# A minibinder for a Gluconobacter DUF1876 domain

The surface this binder covers combines several β-strands, their neighboring loops and a short helical turn. It belongs to a DUF1876 domain-containing protein from Gluconobacter, and the sequence shown may be just one domain. Nothing here comes from an experiment: all structures and binding effects are computed.

Target sequence: MADEWKLKEDGNLDISSLTGFRTVVIQDGAVVLQVKAATAPEHFPAGDKLEQFSLSPQTAAELGRDLLDAAEILLQKPKGEMH

Starting binder, 94 residues: QKTLEEVLEEQFGSSFWSEEAQERFDRKIDRKRDFVEGEEDEGWRSAVPPGAEDPDERTIYFFLQLIQWLILQSSDPEEKARLRAAYDALAALL

In silico complex, binder last:
């Protein structure tokens, strides 16, 4: 599987900044994740792109846990404590 | 262009989606929407700035998030180094 990162023509990483998000609960079905993003600094922080994804409840739970785990690593890194 | 609600109603009928259930979920989330001026109140959360109550801290977090994104995008090591220094100087004010 190719693990390519999308690049702009100038060689910079083509990655958007997430600027807003919302979860929508579909009764008896799914979670919809909506995100707003800025594609360039002039659109920060309002955002100029909307993306939305359907998630099963299980996938939503797994994604949420993975995001929490990643955040905990970065937020706890300067302390180095195990308390 | 059709909305997600219109598509779901066409494919599955109104029993698959409930405006009441959505409103209950949105009310549960609404208590966290106070963090950004001009944010829409319909269940959206702003990722910029994070929910600091102090206006000076919100401004610092705003720029930290912007600088971090610029660092991630850049392919120039010297630009990254300058941006990291700016990031650190602002973060020290917290």
């Amino acid at each position: 599987m190719a693990d390519e990162w999308k690049l702009k023509e100038d060689g910079n990483l083509d990655i958007s900044s997430l600027t807003g998000f919302r979860t929508v609960v579909i009764q008896d079905g799914a979670v919809v994740l909506q995100v707003k993003a800025a594609t360039a600094p002039e659109h920060f922080p309002a955002g100029d792109k909307l993306e939305q994804f359907s998630l099963s409840p299980q996938t939503a739970a797994e994604l949420g846990r993975d995001l929490l785990d990643a955040a905990e690593i970065l937020l706890q890194k300067p302390k180095g404590e195990m308390h | 262009q059709k909305t997600l609600e219109e598509v779901l109603e066409e494919q599955f009928g109104s029993s698959f989606w409930s405006e009441e259930a959505q409103e209950r979920f949105d009310r549960k989330i609404d208590r966290k929407r106070d963090f950004v001026e001009g944010e829409e109140d319909e269940g959206w959360r702003s990722a910029v700035p994070p929910g600091a109550e102090d206006p000076d801290e919100r401004t610092i977090y705003f720029f930290l998030q912007l600088i971090q994104w610029l660092i991630l995008q850049s392919s120039d090591p010297e630009e990254k180094a300058r941006l990291r220094a700016a990031y650190d100087a602002l973060a020290a004010l917290l």

Each variant is compared with the parent, meaning the best design so far. Changes are always made in the binder.

## The binder's helices

What does p.Leu4Gln do in helix 1?

The starting design has no reliable placement on the target, so Leu4 has no known partners. The variant comes out behind in the prediction. Its placement is also uncertain, leaving no contacts to explain the result.

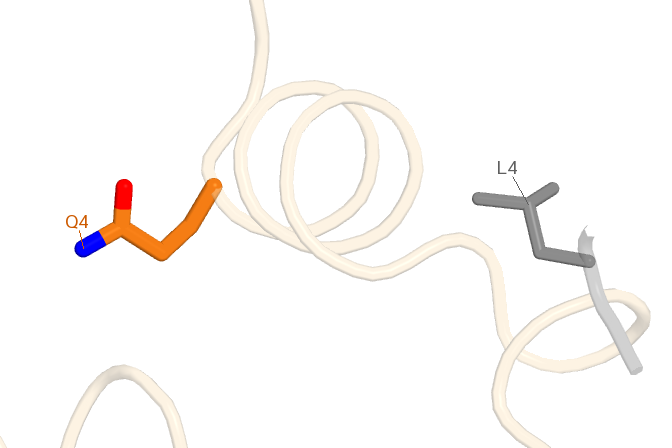
The p.Leu4Gln site, with the old binder laid onto the new pose, shows the old side chain in gray and the new in orange; target residues, blue in these close-ups, are too distant to appear. Each close-up shows one of several predicted models, with close polar atoms joined by dashes; the text goes by what most predictions agree on, which may be fewer bonds.

What happens when p.Lys32Ile in helix 2 is paired with p.Phe62Met in helix 3?

Neither old residue can be assigned contacts. The pair is computed to be favorable, and this variant becomes the parent. The binder now has a credible position, with Ile32 against target Phe44 and Pro45, and Met62 against Phe44. Nonpolar side chains plausibly suit these two rings, although this variant cannot divide the credit.

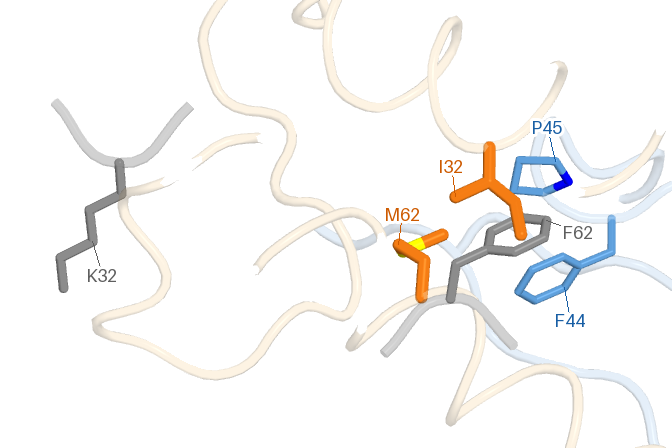
The p.Lys32Ile and p.Phe62Met changes are shown with target Phe44 and Pro45.

How does the combination of p.Ile32Arg and p.Gln73Ile fare?

Ile32 rests on target Phe44 and Pro45. Gln73, in helix 3, hydrogen bonds to target Lys8 and, through its backbone, to Asn12. The predicted effect is strongly negative, and the binder loses its defined placement. A charge beside the nonpolar rings is a likely cause, but either change could contribute.

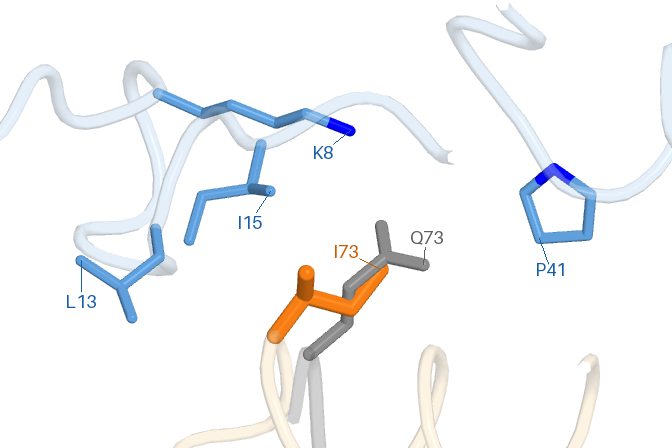
The p.Gln73Ile change is shown with target Lys8, Leu13, Ile15 and Pro41.

## The binder's loop and helices 3 and 4

What follows from p.Trp44Val in the loop?

The binder's Trp44 spreads across target Gly20, Phe21, Arg22, Gln34, Val35, Lys36 and Leu50. The change is expected to reduce affinity. Valine only grazes Phe21 and Arg22, though binder Trp69 gains contact with target Ile15. A small branched side chain probably cannot cover the strand surface as the broad indole ring does.

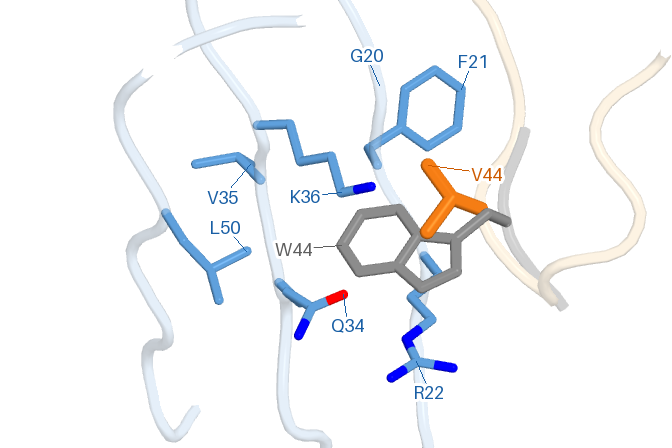
The p.Trp44Val change is shown with target Gly20, Phe21, Arg22, Gln34, Val35, Lys36 and Leu50.

What is the effect of p.Arg84Phe in helix 4?

Arg84 has no lasting contact with the target. The change is predicted to be harmless, with no clear gain, and the parent stays. Phenylalanine meets His83 at the target's C-terminus, where a possibly mobile chain end may offer little support.

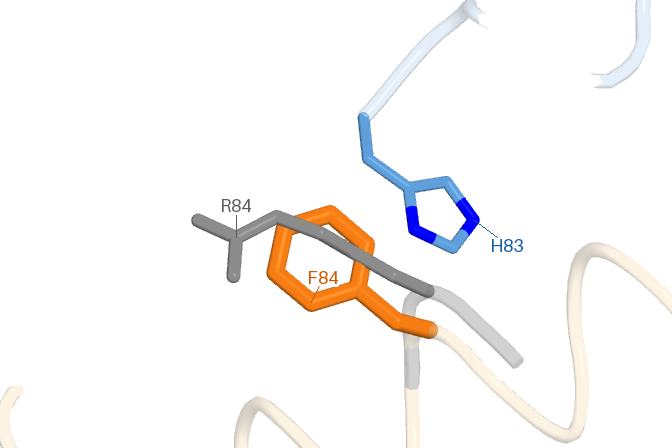
The p.Arg84Phe change is shown with target His83.

How does p.Gln73His compare with the parent?

Gln73 makes its hydrogen bonds to target Lys8 and Asn12. The predicted effect is negative. Histidine instead lies against target Ile15 and hydrogen bonds to its backbone. The rigid, polar ring may fit this edge less well, but the contacts alone do not settle the cause.

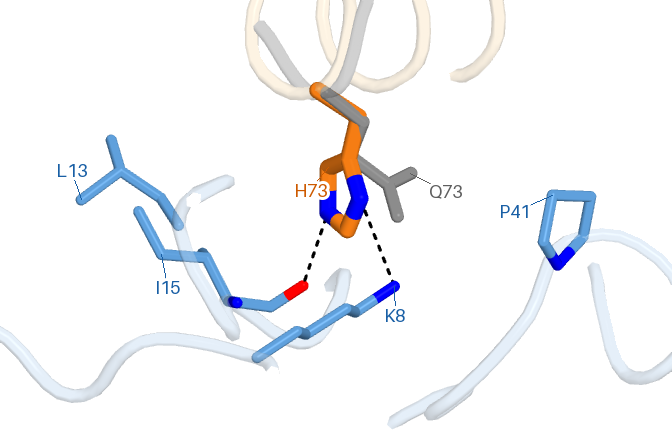
The p.Gln73His change is shown with target Lys8, Leu13, Ile15 and Pro41.

What if p.Trp44Val is joined by p.Arg45Pro?

Beside the broad footprint of binder Trp44, Arg45 touches target Phe21 and shares a backbone-to-backbone hydrogen bond with it. Together the changes are computed to be unfavorable. Valine just brushes target Lys36, while proline contacts Gly20, Phe21 and Arg22 without the hydrogen bond. Proline's contacts apparently cannot replace what the loop gives up.

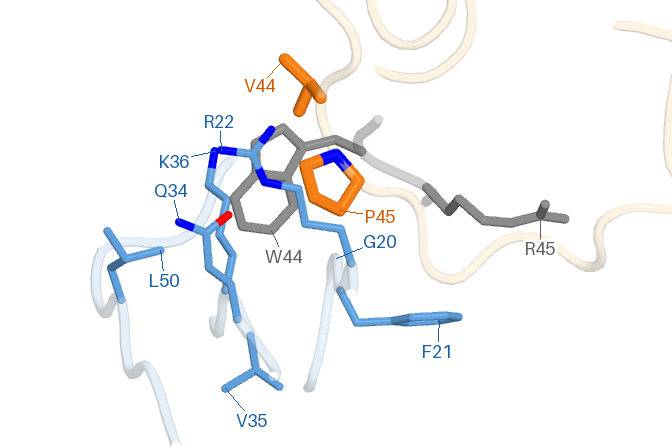
The p.Trp44Val and p.Arg45Pro changes are shown with target Gly20, Phe21, Arg22, Gln34, Val35, Lys36 and Leu50.

And what of p.Gly43Lys together with p.Arg45His?

Gly43 lightly touches target Phe21 and Arg22, and Arg45 lies against Phe21, bonded backbone to backbone. This variant comes out behind in the prediction. Histidine preserves both interactions with Phe21, and lysine skims Arg22, so the contacts explain little. Losing glycine's flexibility or putting a positive charge near Arg22 could matter, but neither change is tested alone.

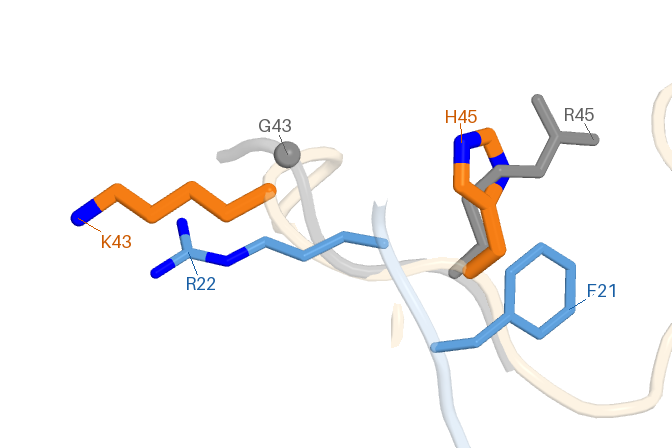
The p.Gly43Lys and p.Arg45His changes are shown with target Phe21 and Arg22.

Where do p.Trp69Thr and p.Tyr87Ala leave the design?

Trp69, in helix 3, hydrogen bonds to the backbone of target Ile15 and covers Ser16, Ser17, Ala38, Thr39, Ala40, Pro41 and Phe44. Tyr87, in helix 4, has no persistent target partner. The pair is predicted to be harmful. Threonine reaches only Ser17, and alanine makes no steady contact. Binder Gln73 gains a hydrogen bond to the Ile15 backbone, and binder Ser75 one to target Asn12. Lost tryptophan coverage is the likelier cause, though removing Tyr87 could also affect the binder's fold.

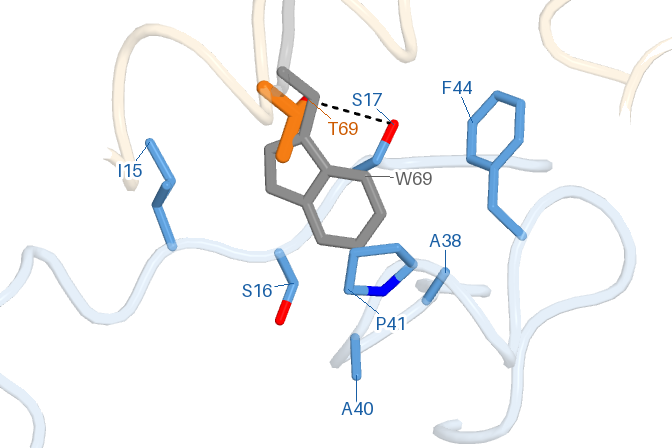
The p.Trp69Thr change is shown with target Ile15, Ser16, Ser17, Ala38, Ala40, Pro41 and Phe44.

What does p.Arg45Pro do by itself?

Arg45 holds target Phe21 through both close contact and the backbone hydrogen bond. The change is expected to reduce affinity. Proline contacts target Arg22 instead and the bond disappears, while binder Trp69 picks up target Ile15. Proline has no amide hydrogen and restricts the backbone, either of which could disrupt pairing with the target's strand.

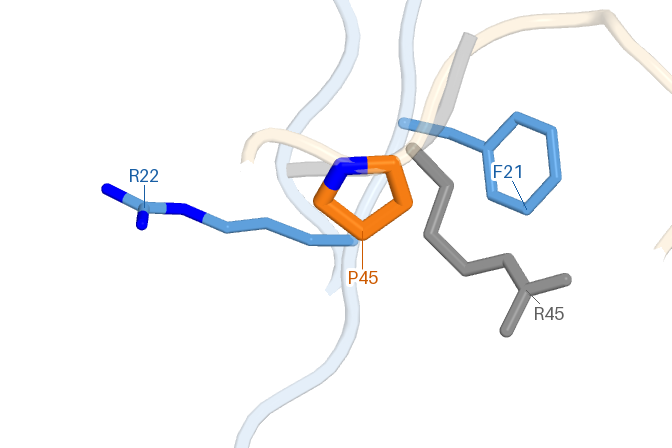
The p.Arg45Pro change is shown with target Phe21 and Arg22.

## The face around target Pro41 and Phe44, and the strands beside it

How does the interface respond to p.Lys28Thr in helix 2?

Lys28 lies against target Phe44 and hydrogen bonds to the backbones of Pro41 and Phe44. The predicted effect is strongly positive, and the variant becomes the parent. Threonine itself only grazes Pro41, but binder Arg31 takes over the bonds to both backbones and also contacts target Glu42. The shorter side chain seems to make room for arginine, whose guanidinium group is well suited to backbone carbonyls and an acidic neighbor.

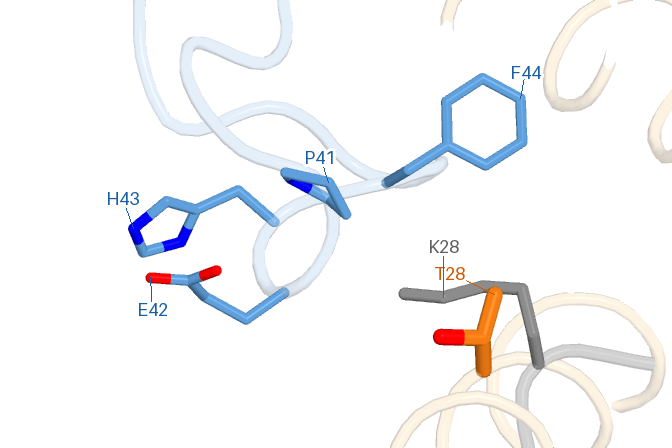
The p.Lys28Thr change is shown with target Pro41, Glu42, His43 and Phe44.

What comes of p.Gln73Leu?

In this parent, Gln73 hydrogen bonds to target Lys8. The predicted effect is about neutral, and the change is not kept. Leucine reaches target Pro41, while binder Leu72 loses contact with target Ile15. Gains and losses may cancel, and the bond to Lys8 appears dispensable, so its loss alone is a weak explanation for the histidine result.

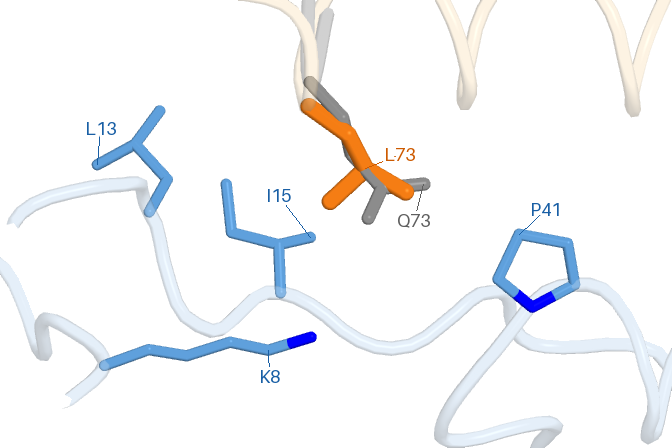
The p.Gln73Leu change is shown with target Lys8, Leu13, Ile15 and Pro41.

How do p.Trp44Ser and p.Gln65Phe work out together?

Binder Trp44 covers the strands around target Phe21 and Val35. Gln65, in helix 3, touches target Phe44 and hydrogen bonds to Ser17 and the Leu18 backbone. The combination is computed to be highly unfavorable. Serine scarcely reaches Phe21. Phenylalanine contacts target Leu18, Thr19 and Phe44 but cannot make glutamine's hydrogen bonds, and binder Leu72 slips off target Ile15. The result fits the earlier cost of shrinking Trp44, though the share due to Gln65 is unknown.

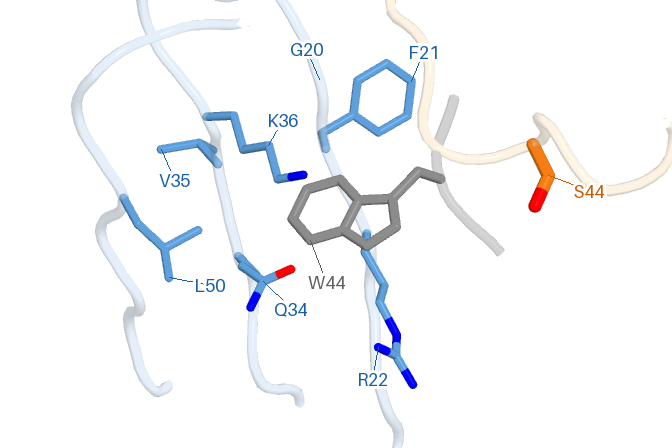
The p.Trp44Ser change is shown with target Gly20, Phe21, Arg22, Gln34, Val35, Lys36 and Leu50.

What difference does p.Leu66Tyr make in helix 3?

Leu66 sits against target Phe44. The change is expected to enhance affinity and is carried into the parent. Tyrosine keeps that contact and extends to target Pro41, although binder Arg31 loses a hydrogen bond to the backbone of target Glu42. Aromatic rings nestle well against proline and phenylalanine, which may account for the gain.

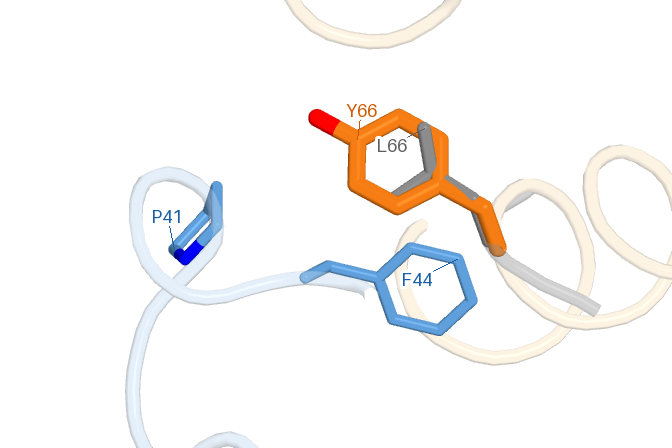
The p.Leu66Tyr change is shown with target Pro41 and Phe44.

What happens when p.Ile32Lys restores the starting residue?

Ile32 covers target Phe44 and Pro45. The variant comes out far behind in the prediction, with no dependable placement. This single change shows that position 32 matters in its own right, since Met62 is still present. Both lysine and arginine accompany an uncertain pose, suggesting that this nonpolar patch accepts a long, charged side chain poorly.

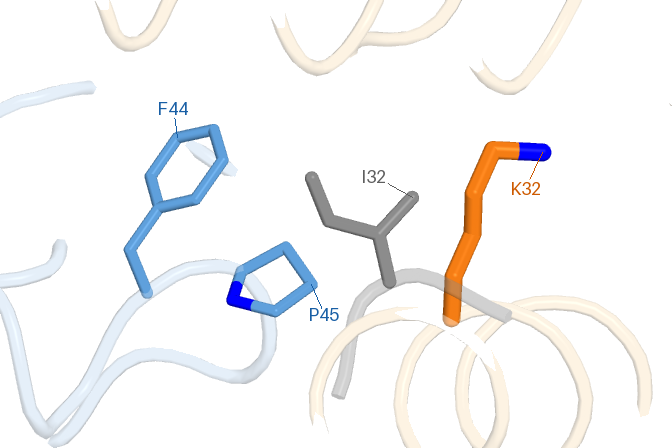
The p.Ile32Lys change is shown with target Phe44 and Pro45.

How does p.Met62Val turn out?

Met62 leans on target Phe44. The change is predicted to be harmless but no real improvement, so methionine stays. Valine contacts both Phe44 and target Pro45, suggesting that the site accepts nonpolar side chains of different shapes.

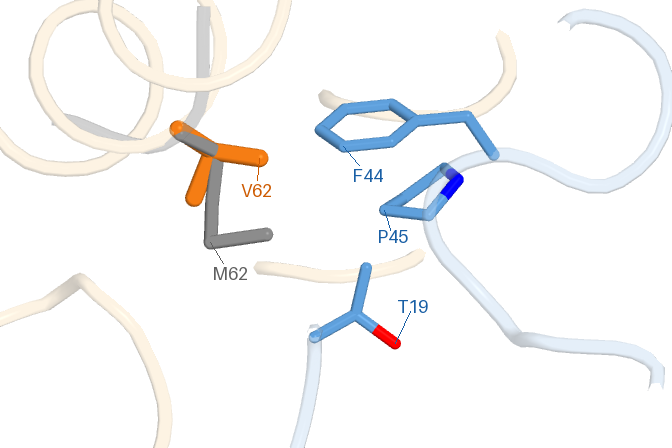
The p.Met62Val change is shown with target Thr19, Phe44 and Pro45.

## What the target asks of a binder

The best design carries p.Lys28Thr, p.Lys32Ile, p.Phe62Met and p.Leu66Tyr. It comes out far ahead of the start in the prediction and has a confidently modelled interface.

Its sequence: QKTLEEVLEEQFGSSFWSEEAQERFDRTIDRIRDFVEGEEDEGWRSAVPPGAEDPDERTIYMFLQYIQWLILQSSDPEEKARLRAAYDALAALL

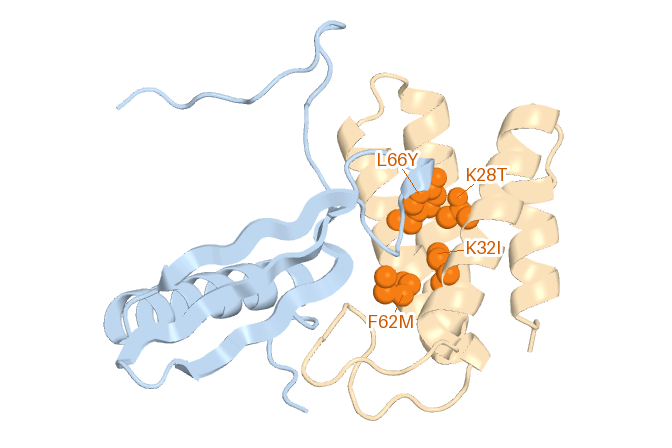
The whole complex is shown with the target in pale blue, the binder in pale orange and the side chains that differ from the start as orange spheres.

The predictions favor a nonpolar enclosure around target Pro41, Phe44 and Pro45. The binder supplies isoleucine at 32, methionine or valine at 62 and tyrosine at 66, with Phe35 against target Pro45 and Ala46. A short residue at binder position 28 appears to let Arg31 bond to the target backbone there.

They also favor broad rings at binder positions 44 and 69. Trp44 spans the strands, while Trp69 bridges target Ser17 and Pro41, although its importance rests on a paired change. Polar support comes from binder Gln65, bonded to target Ser17 and Leu18, and from the backbones of binder Glu42 and Arg45, bonded to target Arg22 and Phe21 respectively. Binder Leu72 covers target Leu13 and Ile15.

The predictions argue against a positive charge at binder position 32, a small residue at 44, proline at 45 and histidine at 73. Leucine at 73 and phenylalanine at 84 are tolerated, but their new contacts bring no predicted benefit.